Target, a fungal peptidylprolyl isomerase: MATQLEKKVIQPGNKTDYPKTGDEVTIQYTGWLHEPSKAANGYKGKQFDSSVGRGDFKTQIGVGRVIPGWDQGVLQMSLGEKCTLTIPGRMAYGDRGFPGLIPPDATLIFDVYLKGINSKKI

Starting minibinder, 73 residues: QNYLAVEAYDQDGNPVTLSEDEKRRAAELAAELREGDFFAVDNKVFLILEKTATSVTLELRPYRPPHNRRPYQ

A model of the two together, with the target as the first chain:
Amino acid sequence: MATQLEKKVIQPGNKTDYPKTGDEVTIQYTGWLHEPSKAANGYKGKQFDSSVGRGDFKTQIGVGRVIPGWDQGVLQMSLGEKCTLTIPGRMAYGDRGFPGLIPPDATLIFDVYLKGINSKKI
Amino acid sequence: QNYLAVEAYDQDGNPVTLSEDEKRRAAELAAELREGDFFAVDNKVFLILEKTATSVTLELRPYRPPHNRRPYQ
Repeated sequence: MATQLEKKVIQPGNKTDYPKTGDEVTIQYTGWLHEPSKAANGYKGKQFDSSVGRGDFKTQIGVGRVIPGWDQGVLQMSLGEKCTLTIPGRMAYGDRGFPGLIPPDATLIFDVYLKGINSKKI
Repeated sequence: QNYLAVEAYDQDGNPVTLSEDEKRRAAELAAELREGDFFAVDNKVFLILEKTATSVTLELRPYRPPHNRRPYQ
């Protein structure tokens, strides 16, 4: 099935270590709402969350613990990679959103830094 | 104001203190949601445990985006 997930590499990783489904990844991220009028800033609108200052985010990947756009996007990253994911609403929080934080049908933009795969860290 | 009465607890069952402003905002969000739904007030994420005509009971959860809204399902 075709997807509209977009991934733009900002800093290449080592291109040898990729997470597999079920791996625990260690990630630093910041997330914004997509704002069409902000093209000059990569469409980054209101920031809704960031791991910076709150500690790195750890999760099993590829198993539905996170939104589908992350499961698909992070599996394509190698260790040490920084990328920007643009995630359509259907691969994020859909028509219900995340009340109080993310509106219905919102496209999300995440900067993602893959800092670890299981015990392997950078 | 016809907001639901709000009580919140952490996952160990300990009360979570909310300011009156936080309670009002939580009540407004919860009024449009159902038991089992998640919502956020500032940096706090809550699960709706029980909702009656006059009250809502919340559980403070450690969940953050990009977590799924219902990661246990």

The site has two parts. A pocket lined by target Tyr29, Phe57, Val66, Ile67, Trp70 and Phe110 receives Pro66 from the binder loop spanning Arg64 to Arg69. Beside it, the target loop from Tyr93 to Ile102 meets binder Leu29, Leu33 and strand residues Asp37, Phe39, Ala40 and Val45.

All structures and effects reported here are computed, not measured. Each design mutates the template, meaning the best binder so far, and is compared with it.

Design 1 is F39Y/A40D. Binder Phe39 rests on target Pro99, while Ala40 touches target Phe98 and Leu101 and shares a backbone hydrogen bond with Pro99. The predicted effect on binding is strongly unfavorable. The variant cannot be placed reliably on the target. A carboxylate probably suits this hydrophobic patch poorly, although the tyrosine may contribute.

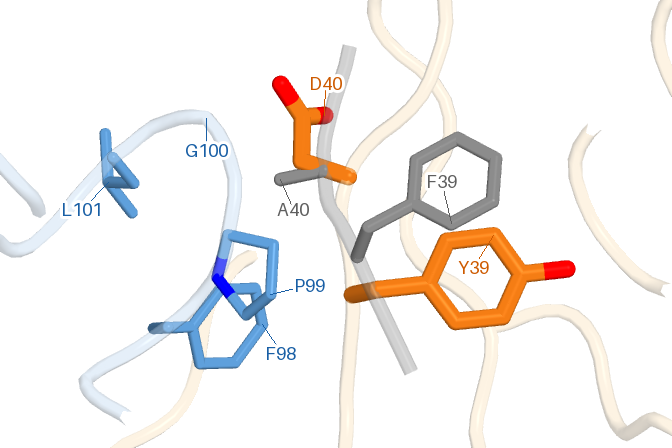
F39Y/A40D beside target Phe98 to Leu101, with old side chains in gray, new ones in orange and target residues in blue. The close-ups each come from a single predicted structure, whose polar contacts are dashed; only those that persist from model to model count as bonds in the text.

Design 2, P66R/N68F, replaces the proline in the pocket and an asparagine that hydrogen bonds to the backbone of target Gly64, Arg65 and Val66. Predicted affinity decreases relative to the template. No dependable binding mode emerges. Burying a charge in the pocket and removing the asparagine amide are both plausible costs.

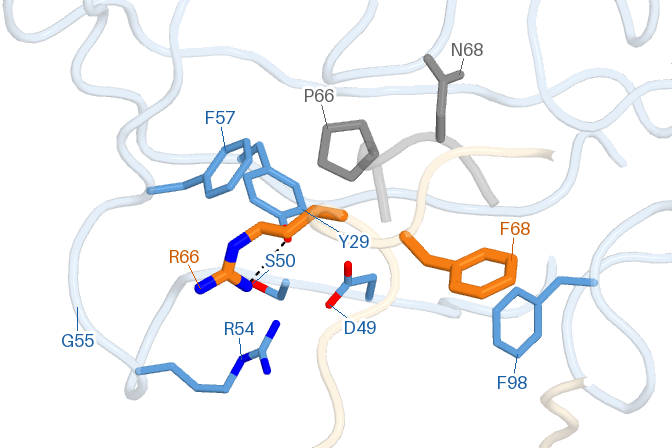
P66R/N68F with target residues including Tyr29, Asp49, Arg54 and Phe57.

Design 3 is L49V/P65M. Binder Leu49, in the third strand, has no steady target contact; Pro65 touches target Phe48 and Leu101, and its backbone hydrogen bonds to target Tyr29. The pair is expected to strengthen the complex, and both mutations enter the template. Met65 contacts target Phe48, Asp49, Tyr93, Phe98, Leu101 and Ile102, with backbone hydrogen bonds to Asp49 and Tyr93. Binder Tyr63 and Arg64 also gain contacts, though Pro66 loses target Phe110. Methionine offers a flexible hydrophobic chain and the backbone NH that proline lacks, a likely explanation, although its effect is not separated from that of L49V.

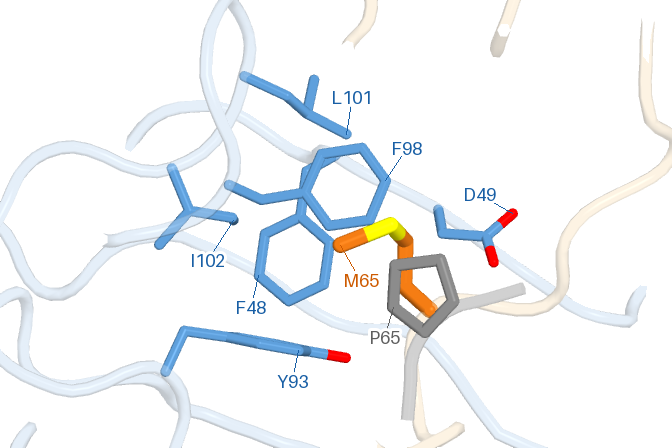
P65M among target Phe48, Asp49, Tyr93, Phe98, Leu101 and Ile102.

Design 4 is R64S/P66I. Binder Arg64 lies against target Arg54 and Phe57 and hydrogen bonds to Tyr29 and the Gly55 backbone; Pro66 fills the pocket and bonds to the backbone of target Ile67. Binding probably persists about unchanged, and the template is kept. The binder shifts: Ser64 makes no steady contact, Ile66 moves to target Asp49, Phe98 and Leu101, and binder His67 picks up target Tyr29. The new arrangement may offset what is lost.

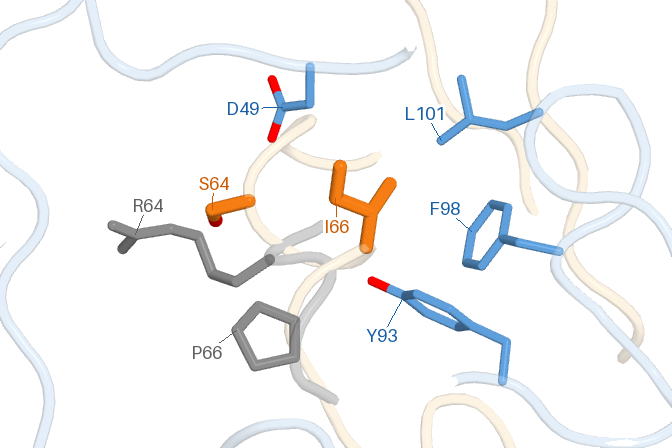
R64S/P66I near target Asp49, Tyr93, Phe98 and Leu101, with the old binder overlaid on the new pose.

Design 5 makes the single mutation A40Q, at the strand alanine facing target Phe98, Pro99 and Leu101. With this change, modelled binding goes down sharply. No reliable complex is obtained. Glutamine is uncharged, which suggests that size or polarity is enough to disturb the close approach of the two backbones.

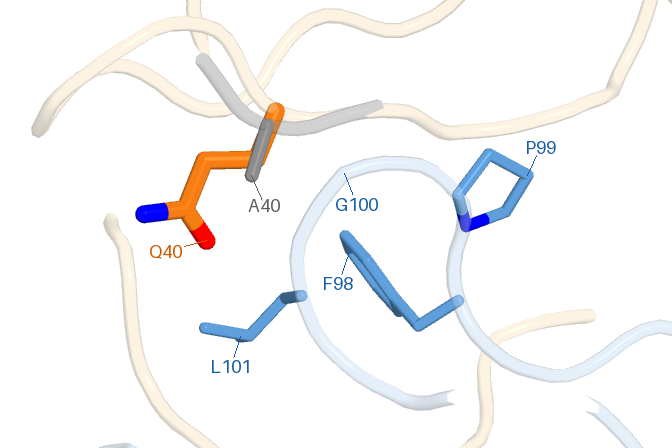
A40Q beside target Phe98, Pro99, Gly100 and Leu101.

Design 6, A40L/R64W, changes the same alanine along with the loop arginine that bonds to target Tyr29 and Gly55. The prediction is that binding is far down. Again the binder has no well-defined position. Leucine is nonpolar, so the result fits a size limit at position 40, but the bulky tryptophan could also be responsible.

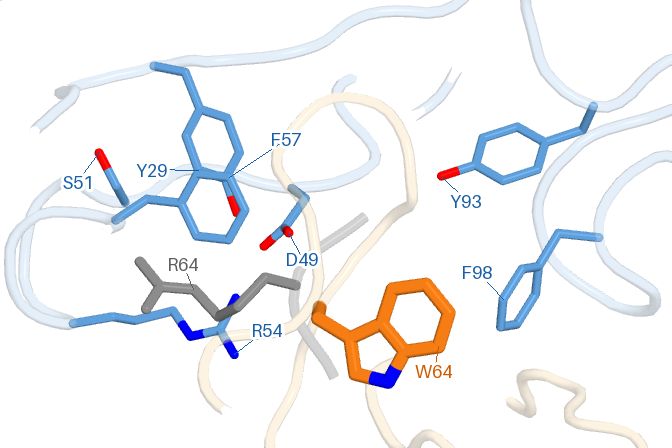
R64W near target Tyr29, Arg54 and Phe57, with the variant overlaid on the earlier pose.

Design 7 is A53K/P71A, both in binder loops. Ala53 has no steady target contact, and Pro71 only grazes target Gly64 and Arg65. The computed effect on binding is favorable, and both mutations are carried forward. Lys53 makes no steady contact either, and Ala71 just brushes target Arg65, so the contacts do not explain the gain.

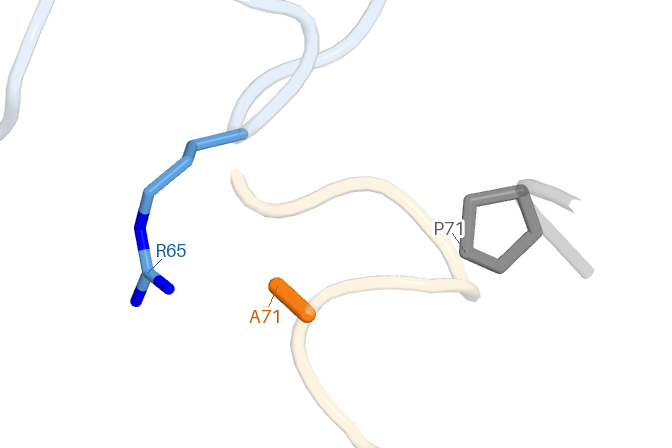
P71A near target Arg65, with the old binder overlaid on the new pose.

Design 8 is A40M/Y63K. Binder Ala40 sits against target Phe98 to Leu101, and loop residue Tyr63 touches target Leu101 and hydrogen bonds with Phe48 and Arg54. Predicted affinity decreases greatly. Met40 keeps the bond to target Pro99 but loses Phe98; Lys63 keeps both hydrogen bonds and trades target Leu101 for Asp49. Crowding at position 40 is again plausible, perhaps compounded by loss of the aromatic ring.

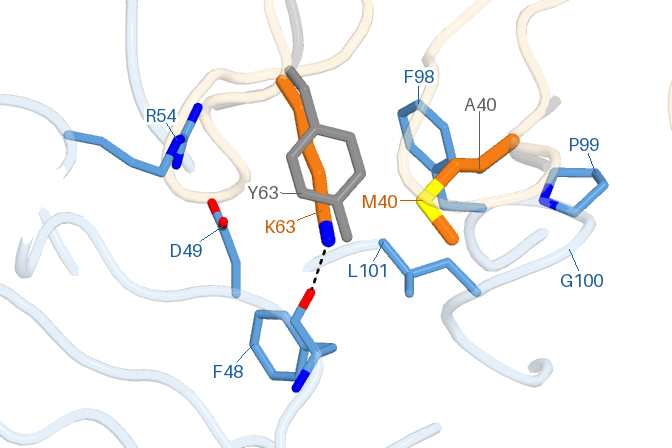
A40M/Y63K with target Phe48, Asp49, Arg54 and Phe98 to Leu101.

Design 9 is V45I/P66I. Binder Val45 touches target Phe98, and Pro66 meets target Tyr29, Phe57 and Trp70. These mutations are expected to weaken the complex. Both positions keep their contacts, and Ile66, here staying in the pocket, also reaches target Phe110. The loss may reflect the missing rigidity of proline or extra bulk at position 45.

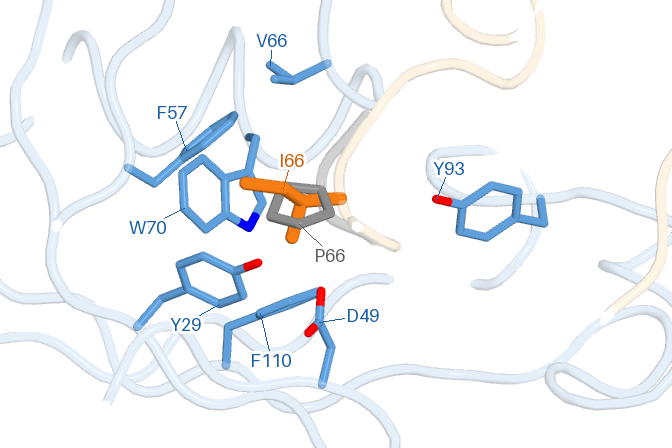
P66I among target residues including Tyr29, Phe57, Trp70 and Phe110.

Design 10, L33I/V45A, alters binder residues that rest on target Pro99 and Phe98, respectively. Binding probably deteriorates. Ile33 and Ala45 retain the same partners, so the contacts offer no clear cause, although altered branching and a shorter side chain could loosen the fit.

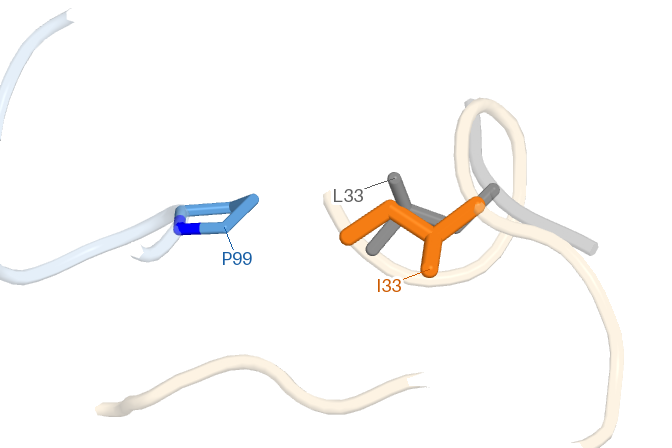
L33I beside target Pro99.

Design 11 is P66L/N68V. Binder Pro66 and Asn68 form backbone hydrogen bonds with target Ile67 and Arg65, respectively. When both are replaced, predicted binding falls steeply. Leu66 still touches the aromatic pocket, but both bonds disappear, as do those from binder His67 to target Tyr93 and binder Arg69 to target Gly97. Hydrophobic filling apparently cannot substitute for a well-aligned loop backbone.

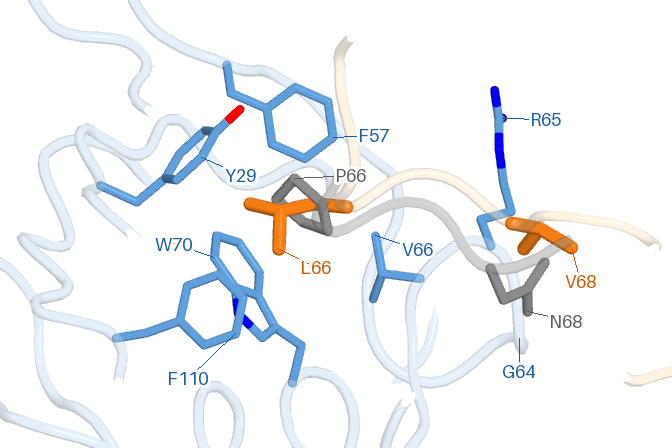
P66L/N68V with target Tyr29, Phe57, Gly64 to Val66, Trp70 and Phe110.

Design 12, F39K/M65I, replaces the phenylalanine on target Pro99 and the methionine lying among target Phe48, Tyr93, Phe98 and Leu101. The computed call is that binding is far down. No trustworthy pose results. Lysine may cover the proline ring poorly, and branched isoleucine may not fit where methionine does.

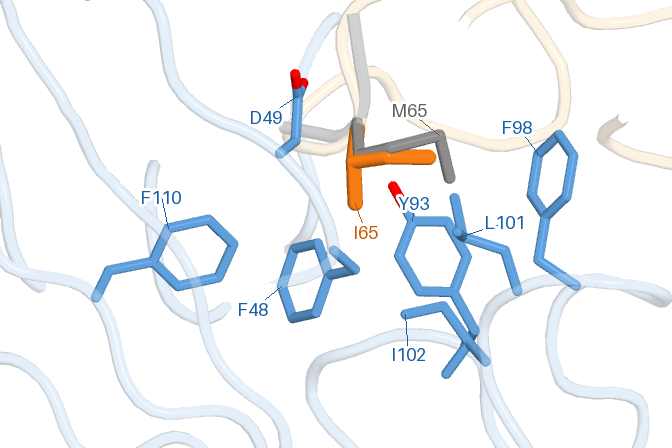
M65I with target residues including Phe48, Tyr93, Phe98 and Leu101.

Design 13 is F38L, at a residue of the binder's second strand that contacts target Phe98. The predicted effect on binding is favorable, and Leu38 joins the template. Leucine keeps that contact, while binder Tyr63 gains a hydrogen bond to target Tyr93 and Met65 stops packing against that tyrosine. The smaller hydrophobic side chain may let its neighbors settle more comfortably around target Phe98.

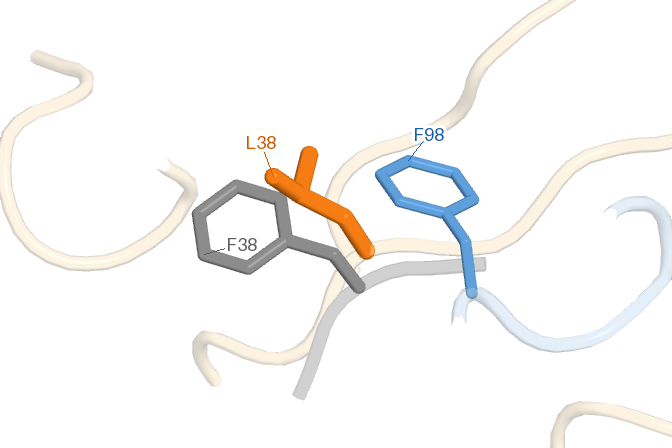
F38L beside target Phe98.

Design 14 is Y63I/R64E. Binder Tyr63 engages target Arg54, Tyr93 and Phe98, and Arg64 bonds to target Tyr29 and Gly55 while lying close to the like charge of Arg54. Modelled affinity decreases greatly. Ile63 keeps only its backbone bond to target Arg54, and Glu64 only its contact with target Phe57. No salt bridge forms, and the lost hydrogen bonds and packing probably outweigh any relief of repulsion.

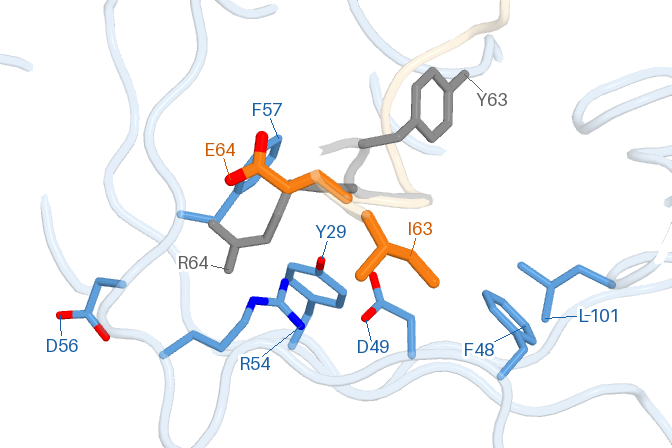
Y63I/R64E with target residues including Tyr29, Arg54 and Phe57.

Design 15 is N68Y/A71V. Binder Asn68 hydrogen bonds to the backbone of target Gly64 and Arg65, two residues that Ala71 touches lightly. The pair is expected to weaken the complex substantially. Tyr68 spreads over target Val66, Ile67 and Pro68 but loses the Gly64 bond, Val71 skims target Arg96, and binder Tyr63 loses its bond to target Tyr93. A compact amide may suit this exposed backbone better than a ring does.

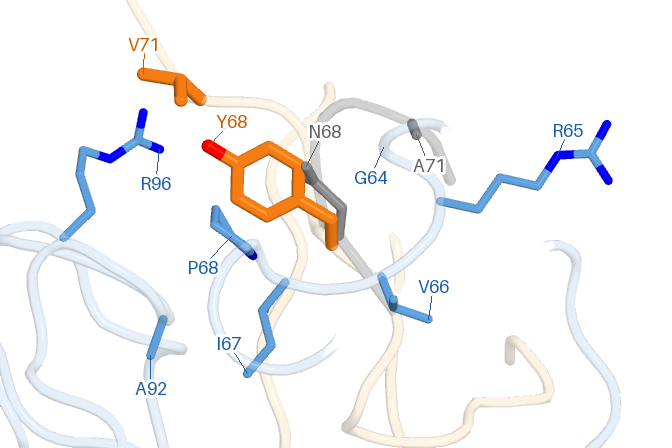
N68Y/A71V with target Gly64 to Pro68, Ala92 and Arg96.

Design 16 is L38T/H67V. Binder Leu38 touches target Phe98; His67 leans on target Phe57 and bonds through its backbone to target Tyr93. Binding probably stays about the same, and the template is retained. Thr38 and Val67 preserve these interactions, although binder Tyr63 changes partners and Arg64 loses its bond to target Tyr29. The histidine ring thus seems dispensable, perhaps because the hydrogen bond here comes from the main chain.

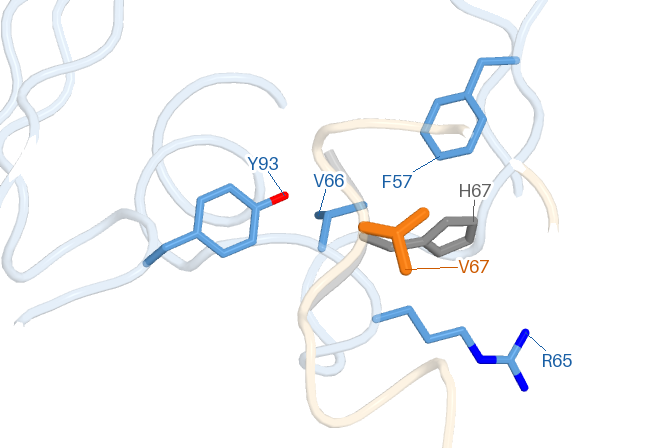
H67V with target Phe57, Arg65, Val66 and Tyr93.

Design 17 is F39N/M65Y. Binder Phe39 covers target Pro99, and Met65 packs against target Phe48, Asp49, Phe98 and Leu101. With these mutations, computed binding goes down sharply. Asn39 still meets target Pro99, and Tyr65 adds packing with target Tyr93 and Ile102, so lost contacts are not the explanation. A polar group on the proline or a tight fit for the rigid ring could be costly.

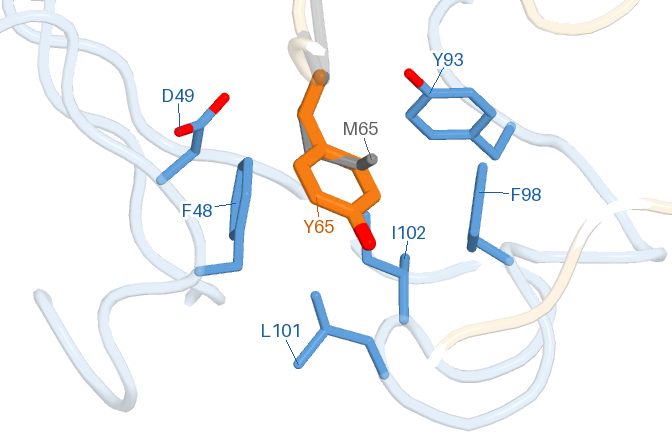
M65Y among target Phe48, Asp49, Tyr93, Phe98, Leu101 and Ile102.

Design 18, R64S/P66L, removes the arginine bonded to target Tyr29 and Gly55 and the proline seated against target Trp70. The prediction puts binding far down. The pose shifts, leaving Ser64 without a steady partner and moving Leu66 to target Asp49, Tyr93, Phe98 and Leu101. R64S/P66I rearranges similarly at no evident cost on an earlier template, and the contacts do not clearly account for the difference.

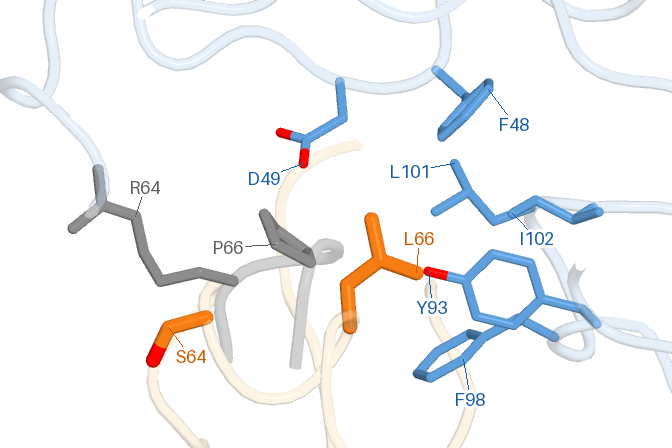
R64S/P66L near target Asp49, Tyr93, Phe98 and Leu101, with the old binder overlaid on the new pose.

Design 19 is R64K/A71V. Binder Arg64 spans target Tyr29, Arg54, Gly55 and Phe57, while Ala71 grazes target Gly64 and Arg65. The predicted effect on binding is unfavorable. Lys64 retains only target Phe57, Val71 settles against target Arg65, and the salt bridge from binder Asp37 to target Arg96 is lost. Positive charge alone seems not to reproduce the hydrogen bonding of arginine, though the valine may share the cost.

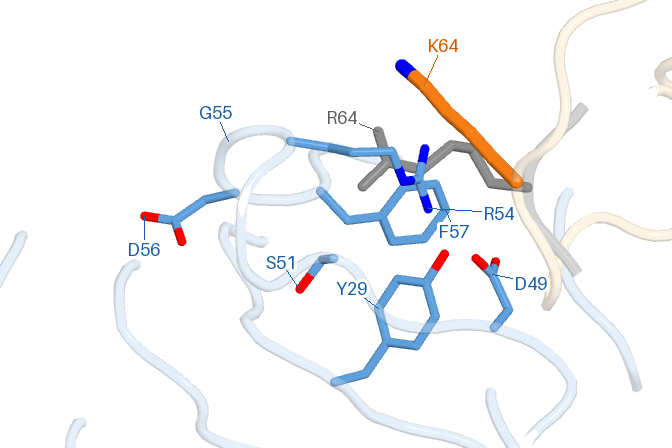
R64K with target residues including Tyr29, Arg54, Gly55 and Phe57.

The best binder overall is design 13, which carries F38L/L49V/A53K/P65M/P71A. It is predicted to bind far better than the starting design, and its interface is modelled with confidence.

Its sequence: QNYLAVEAYDQDGNPVTLSEDEKRRAAELAAELREGDLFAVDNKVFLIVEKTKTSVTLELRPYRMPHNRRAYQ

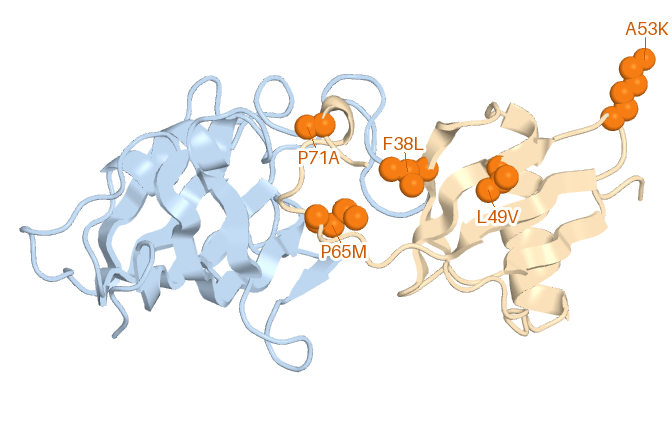
The final complex, with the target in pale blue, the binder in pale orange and side chains that differ from the start as orange spheres.

The predictions favor a binder that holds both parts of the site. At the pocket, they favor a loop with proline at position 66 against target Tyr29, Phe57 and Trp70, preceded by a flexible hydrophobic residue, methionine, at 65. Around these, binder Tyr63, Arg64 and Asn68 supply hydrogen bonds, and the loop backbone bonds to target Asp49, Arg65, Ile67 and Tyr93. Position 67 appears more tolerant. Most of these preferences rest on paired mutations, so individual contributions remain uncertain.

Against target Phe98 to Leu101, the predictions favor a small residue, alanine, at binder position 40, with its backbone bonded to target Pro99. They prefer leucine to phenylalanine at 38 and support keeping hydrophobic Leu33, Phe39 and Val45, with Asp37 paired to target Arg96. The changes to avoid are larger side chains at 40, polar replacements at 39, loss of the proline at 66, and substitutions that give up the hydrogen bonds at 64 or 68, even when they add hydrophobic contact.